A phenylalanine on one of the β-strands of the target, an ACT domain protein from Eubacteriales, lay among the residues contacted by the starting nanobody. No binding was measured, and every structure and effect described here is a computed prediction.

Target sequence: MFIKQLSVFLENKRGRLVEITELIAQAGIDLRAVSLADTSDFGILRVIVDKPDEAEKVLRAAGHTVALTDVIAVGLKDDPGQFSKAIKVLAENNIQVEYMYAFTGNHQGTAYVIMKLDDLDAGIKALNQSGATILTTDDVYNM

Starting nanobody: QVQLQESGGGLVQAGGSLRLSCAASGNEDSFPLMGWYRQAPGKEREFVAAINTTGKAYYADSVKGRFTISRDNAKNTVYLQMNSLKPEDTAVYYCASDFEDYWGQGTQVTVSS

Predicted structure:
């Protein structure tokens, strides 16, 4: 149950983020999650959208450097300690979380987190056995 | 699965040159962004250079004018030509692709004073 993340390379130039978000909006593509990893030299914008293949085409046509990356969406009840439990399960199974970020908006007392793992198949298995919910592509794209 | 294999590292005197190569293979037919990072002992990994499929290149300020990144799209191979090397360039150099989603095992570059 891998979902496609859109990764966009951001030069150290003002206005790049506005341009990218406006292109996505103008194409009628909904934003599910966003994360900006920024350094002194460049940034990486990571987004989950409802139409990843279309977003890739739109951004490439505008001259942006883009890729699609496999990630998972993990549902956690909004109870204390649920996040740390999920992280502990992954660590106990020798699965590294390379990065993570939250879904936008409210989802009925459930927090959804995007995770990039070093082994997605093993991570899904471990998280399922611990009782965490892993969203399907239909869940993410058809919200 | 994507695999990245670096080569070309070694020992060189200050002022010298080295050329690093990184071949990418796997289920991907293209790699939108390929690049190089480095990590010196006791320091965090830092960006060096990146290049996209159209040949647009990006460099860290510390290497501009001395390093040149290039790629051969048909071979999915990226190259880093490193000129005017300094002892401060001593590090393990890592190839990375697709926005840091895939990493090679690294190749050692040592610049003697």
């Amino acid at each position: 149950m891998f979902i496609k993340q859109l990764s966009v390379f951001l030069e150290n130039k003002r206005g790049r983020l506005v341009e990218i978000t406006e292109l996505i909006a103008q194409a009628g593509i909904d934003l599910r999650a966003v994360s900006l990893a920024d350094t002194s030299d460049f940034g990486i914008l990571r987004v989950i959208v409802d139409k990843p293949d279309e977003a890739e085409k739109v951004l490439r046509a505008a001259g942006h450097t883009v890729a699609l990356t496999d990630v998972i969406a993990v549902g956690l009840k909004d109870d204390p300690g649920q996040f740390s439990k999920a992280i502990k399960v992954l660590a106990e199974n020798n699965i590294q979380v390379e990065y993570m970020y939250a879904f936008t908006g409210n989802h009925q007392g459930t927090a959804y987190v995007i995770m990039k793992l070093d082994d997605l198949d093993a991570g899904i298995k471990a998280l399922n056995q611990s009782g965490a919910t892993i969203l399907t592509t239909d869940d993410v794209y058809n919200m | 699965q994507v695999q990245l294999q670096e080569s070309g590292g070694g020992l060189v005197q200050a002022g010298g040159s080295l050329r690093l190569s990184c071949a990418a293979s796997g289920n991907e037919d293209s790699f939108p962004l390929m690049g190089w990072y480095r990590q010196a002992p006791g320091k965090e990994r830092e960006f060096v250079a990146a290049i996209n499929t159209t040949g647009k290149a990006y460099y860290a300020d510390s290497v501009k004018g001395r390093f040149t990144i290039s790629r051969d799209n048909a071979k999915n191979t990226v190259y880093l030509q490193m000129n005017s090397l300094k002892p401060e360039d001593t590090a393990v150099y890592y190839c990375a692709s697709d926005f840091e989603d895939y990493w090679g095992q690294g190749t050692q570059v040592t610049v003697s004073s």

Residues were numbered sequentially along each chain, without an antibody numbering scheme. Each variant was built on and compared with the reference, the best design up to that point.

Tyr58His replaced a CDR2 tyrosine that lay against target Phe9 and Glu11. The variant was predicted to bind less strongly than the reference. It had no reliable pose, and the smaller, more polar ring may have covered Phe9 less well.

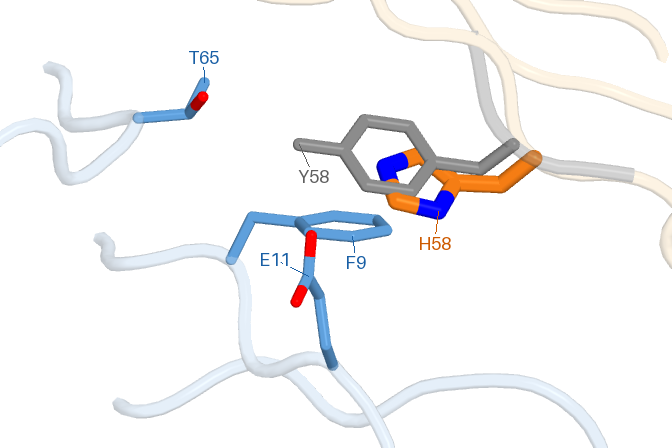
Tyr58His beside target Phe9, Glu11 and Thr65, with the old side chain gray, the new one orange and target residues blue. Each close-up shows one of several predicted models, with close polar atoms joined by dashes; the text goes by what most predictions agree on, which may be fewer bonds.

Pro32Ile changed a CDR1 residue resting on target Val66 and Ala67. Following the substitution, the modelled complex was about equally stable. Isoleucine touched only Ala67, suggesting that the Val66 contact was dispensable.

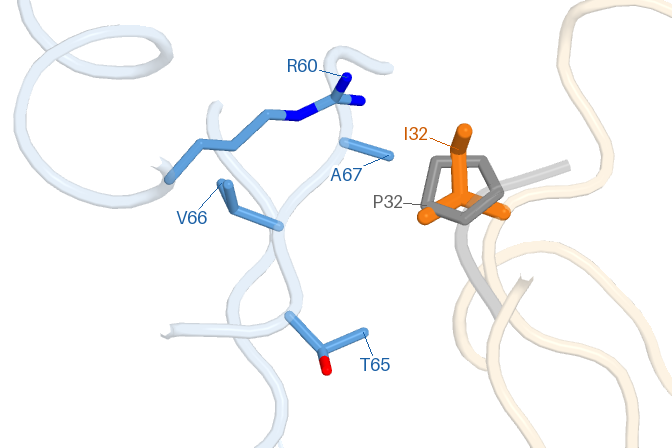
Pro32Ile with target Arg60, Thr65, Val66 and Ala67.

Leu33Val, Lys56Asn and Tyr58Met altered a CDR1 leucine on target Phe9 and Thr65, a CDR2 lysine salt-bridged to target Glu11, and the neighboring tyrosine. The set appeared to hurt predicted binding severely. No dependable pose emerged, possibly because packing on Phe9 and the charge pair were weakened together.

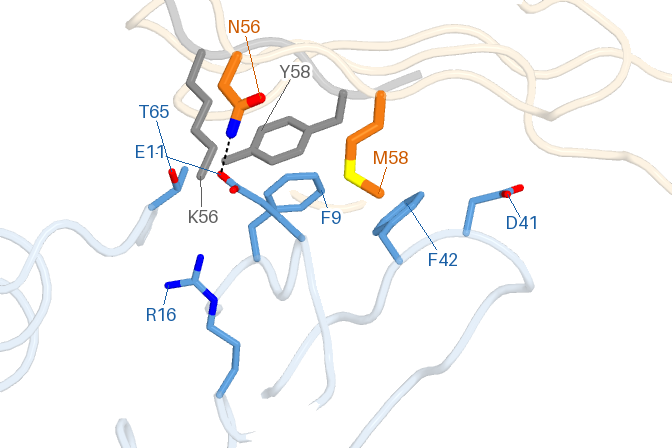
Tyr58Met and Lys56Asn near target Phe9, Glu11 and Arg16.

Pro32Lys and Tyr58Arg were combined with Glu100Asp and Asp101Gly in CDR3, where the glutamate had touched target Ile44 and the aspartate had hydrogen-bonded to target Thr69 and Tyr99. Predicted binding was weaker than for the reference. In a shifted pose, Arg58 hydrogen-bonded to the target backbone at Glu11 and Asp41 but left Phe9, while Asp100 touched target Lys116. Gly101 lost both hydrogen bonds and Lys32 approached the like-charged target Arg60, so several changes could have contributed.

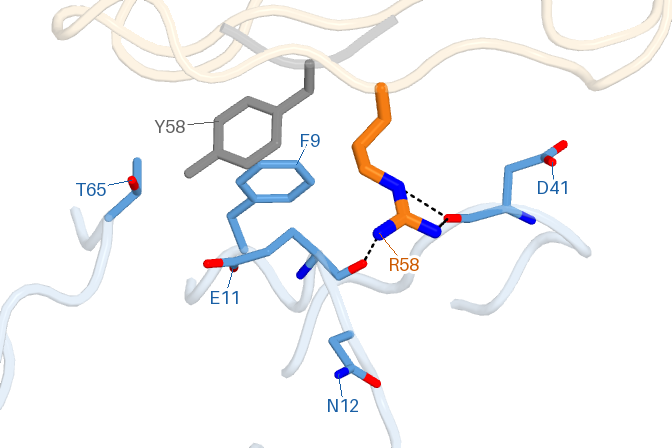
Tyr58Arg with target Phe9, Glu11 and Asp41.

Phe99Tyr added a hydroxyl to the CDR3 ring that nestled among target Ser7, Val8, Phe9, Ile44, Thr65, Val66 and Ala67. The modelled complex became far less stable. It could not be placed with confidence; this largely nonpolar patch probably lacked room or a hydrogen-bond partner for the hydroxyl.

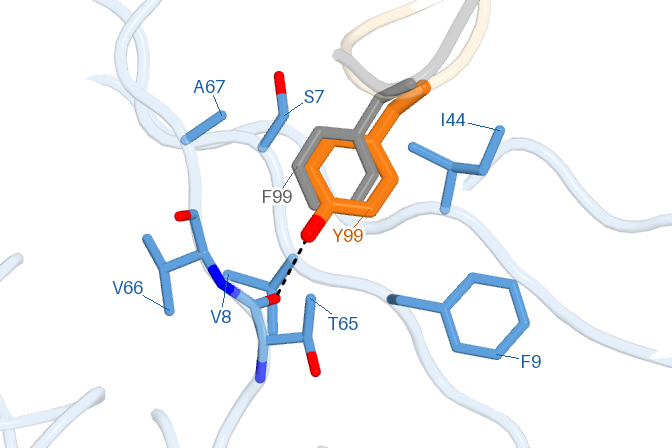
Phe99Tyr among target Ser7, Val8, Phe9, Ile44 and Ala67.

Lys56Arg, Phe99Leu and Glu100Asn changed the partner of target Glu11, the same ring and the glutamate on target Ile44. The combination appeared neutral for predicted binding. Arg56 kept the salt bridge, Asn100 stayed on Ile44, and Leu99 retained all the ring's contacts except Thr65, suggesting that an aliphatic side chain could serve there.

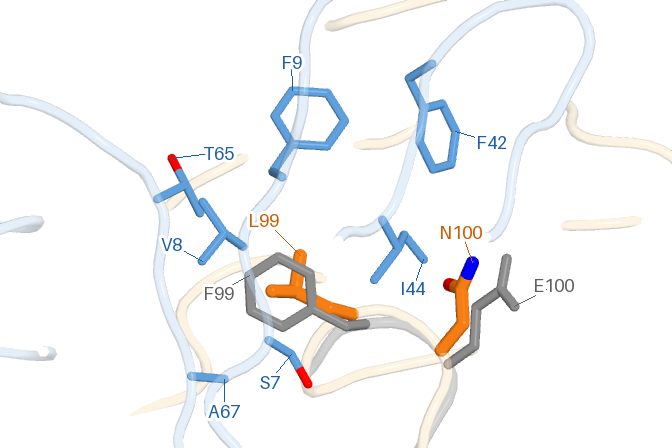
Phe99Leu and Glu100Asn with target Val8, Phe9, Phe42 and Ile44.

Glu28Thr and Ser30Asp, at CDR1 positions without steady target contact, accompanied Phe99Leu in the nonpolar patch. This variant was predicted to bind more strongly and became the reference. Asp30 formed a salt bridge with target Arg60, Thr28 remained free, and Leu99 contacted target Ser7, Val8, Phe9 and Ile44. The new charge pair may have offset the loss of binder Asn52's hydrogen bond to target Thr65, although no substitution was isolated.

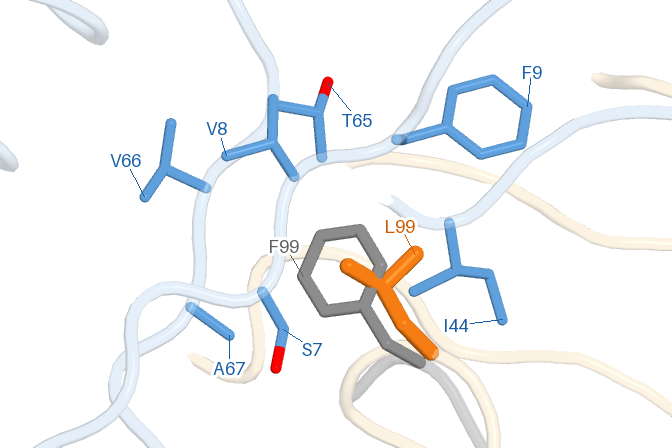
Phe99Leu with target Ser7, Val8, Phe9 and Ile44.

Asp30Asn, Leu33Gly and Tyr58Gln replaced the partner of target Arg60 and two side chains on target Phe9, of which the tyrosine now also hydrogen-bonded to target Glu11. Computed stability fell sharply. No credible pose was found, plausibly reflecting the loss of both a charge and much nonpolar surface.

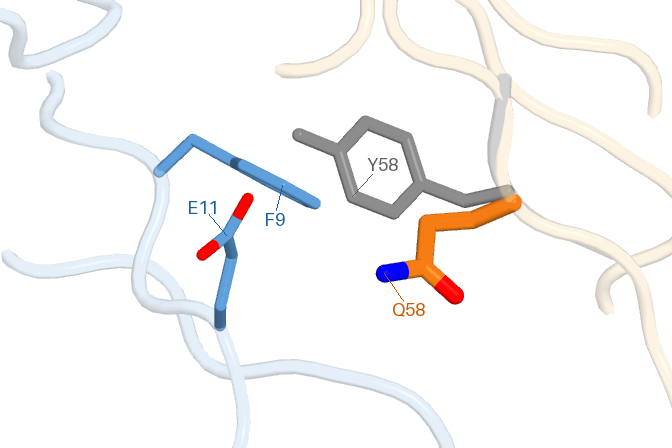
Tyr58Gln beside target Phe9 and Glu11, with the variant laid onto the reference pose.

Asp101Asn neutralized a residue then hydrogen-bonded to target Ser7, Thr69, Tyr99 and, through a backbone interaction, Lys116. Predicted binding appeared essentially unaffected, and the reference was kept. Asn101 held only the Thr69 bond, while binder Leu99 exchanged target Ile44 for Val66 and Ala67. The wider polar network thus seemed replaceable.

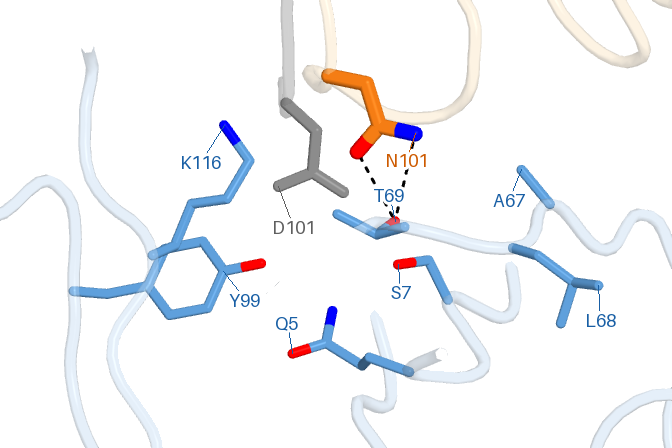
Asp101Asn with target Ser7, Thr69, Tyr99 and Lys116.

Tyr58Trp, Leu99Ile and Glu100Ser altered two residues on target Phe9 and the glutamate on target Ile44. The variant was expected to bind less strongly than the reference. Trp58 and Ile99 preserved the packing partners, but the hydrogen bond to target Glu11 disappeared, Ser100 made no steady contact, and binder Asp101 lost its bond to target Ser7. These losses may have added up.

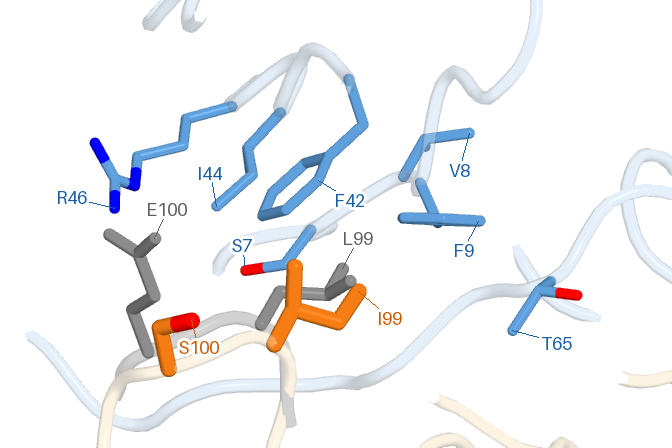
Leu99Ile and Glu100Ser with target Ser7, Phe9 and Ile44.

Asp98Pro replaced a CDR3 residue lying against target Ala67. The modelled complex was more stable, and the variant became the reference. Proline only grazed target Ile44, but the pose shifted, bringing framework Phe47 onto target Phe9 and binder Leu99 onto target Thr65 and Val66. The salt bridges from binder Asp30 and Lys56 were lost. Proline restricts the backbone, so the gain may have come from a loop shape that improved packing elsewhere.

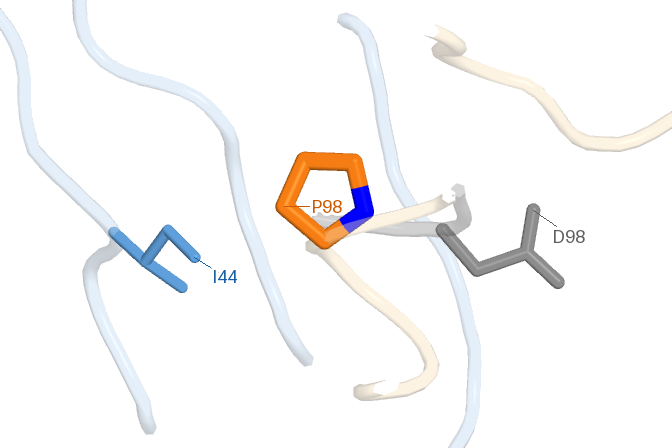
Asp98Pro near target Ile44, with the old binder laid onto the new pose.

Asn52His, Tyr58Met, Leu99Gly and Asp101Gly changed, respectively, a light contact with target Thr65, the ring on target Phe9, Glu11 and Phe42, the leucine in the nonpolar patch, and an aspartate now near the like-charged target Glu98. Together they appeared very damaging to predicted binding. The pose was unresolved; emptying the patch was one likely contributor.

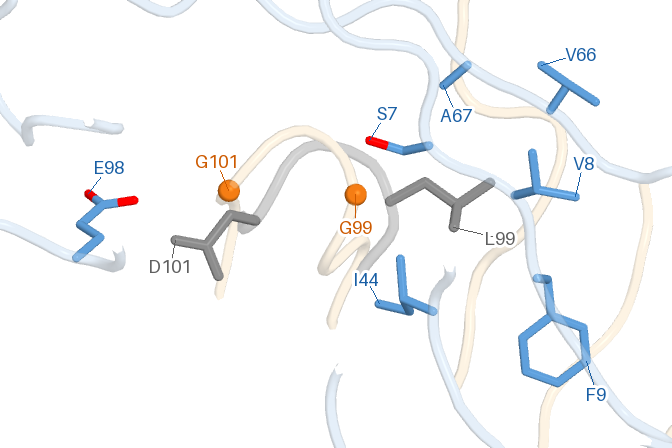
Leu99Gly and Asp101Gly laid onto the reference pose, with target Phe9, Ile44 and Glu98.

Thr28Gly and Asp30Ser, both without steady contacts, were combined with Lys56Arg and Asp101Asn, where the lysine only brushed target Glu11 and the aspartate faced target Glu98. The variant was predicted to bind more strongly and became the reference. Arg56 restored the Glu11 salt bridge despite nearby target Arg16, and Asn101 hydrogen-bonded to Glu98 and rested on target Tyr99. Asp101Asn had been neutral earlier, so the shifted pose may have made removing the charge useful, though the four effects were not separated.

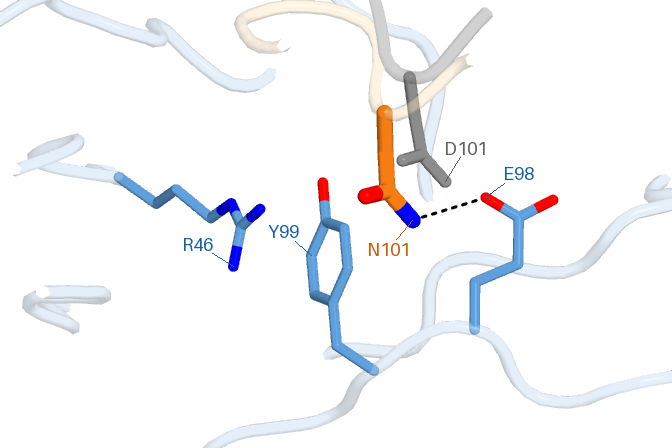
Asp101Asn with target Arg46, Glu98 and Tyr99.

Pro32Met, Leu33Val and Tyr58Val replaced a proline skimming target Thr65 to Ala67 and two residues covering target Phe9. Modelled stability decreased. Met32 reached target Arg60 and Thr65, and both valines still touched Phe9, but binder Phe47 left it and Val33 and Leu99 lost Thr65. The shorter side chains probably filled the interface less completely.

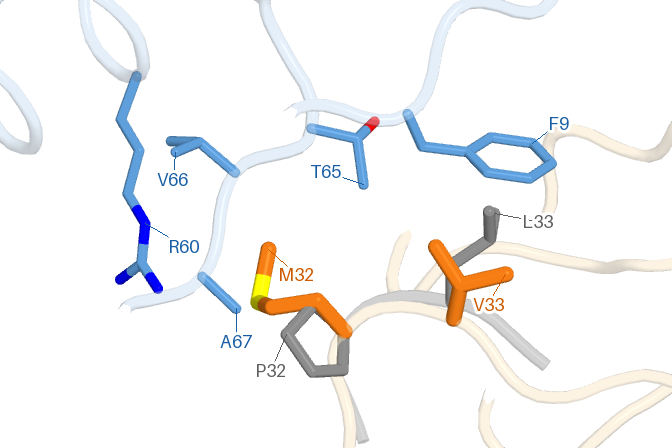
Pro32Met and Leu33Val with target Phe9, Arg60 and Thr65.

Leu33Tyr, Arg56Trp and Leu99Ile changed the leucine on target Phe9 and Thr65, the partner of target Glu11, and the leucine in the patch. The set appeared to impair predicted binding greatly. No trustworthy pose remained to explain this, although crowding by two large rings and removal of the charge pair were plausible causes.

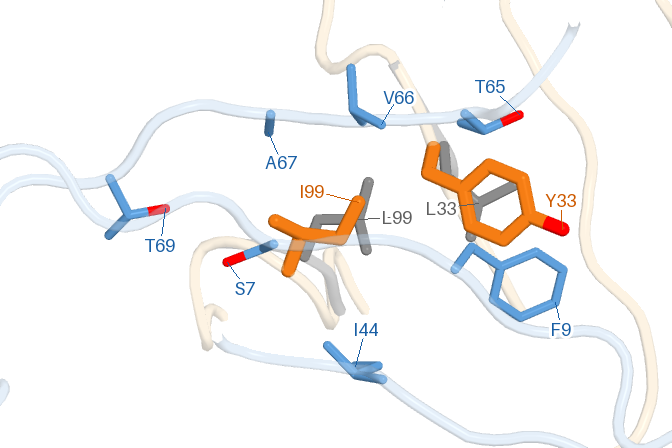
Leu99Ile and Leu33Tyr laid onto the reference pose, with target Phe9, Ile44 and Thr65.

The best design overall was the Thr28Gly, Asp30Ser, Lys56Arg, Asp101Asn variant. Relative to the start it carried Glu28Gly, Lys56Arg, Asp98Pro, Phe99Leu and Asp101Asn, and its predicted binding was far better, with a confidently modelled interface.

Final nanobody: QVQLQESGGGLVQAGGSLRLSCAASGNGDSFPLMGWYRQAPGKEREFVAAINTTGRAYYADSVKGRFTISRDNAKNTVYLQMNSLKPEDTAVYYCASPLENYWGQGTQVTVSS

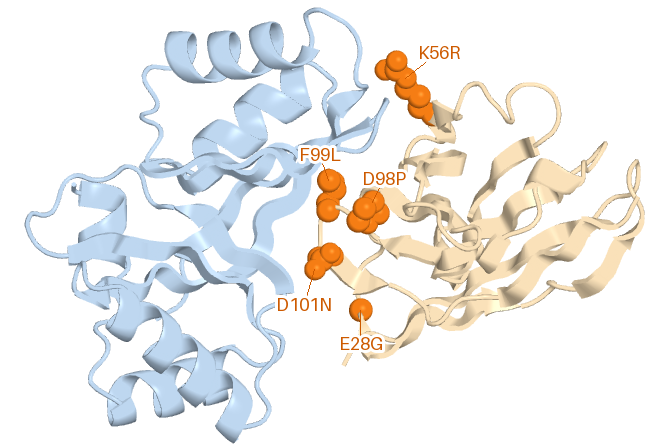
The final complex, with the target pale blue, the binder pale orange and side chains differing from the start as orange spheres.

The predictions favored a binder that surrounded target Phe9 with Leu33, Phe47, Tyr58 and Leu99. Position 99 suited leucine or phenylalanine in the patch bounded by target Ser7, Ile44 and Ala67, and proline at position 98 helped, apparently through loop shape. Around this core, the best design placed Arg56 against target Glu11, Asn52 against target Thr65 and neutral Asn101 against target Glu98. The predictions argued against tyrosine at position 99 and against disturbing Tyr58 or Leu33. Every variant that replaced either of those two fared worse, although only Tyr58His was tested alone.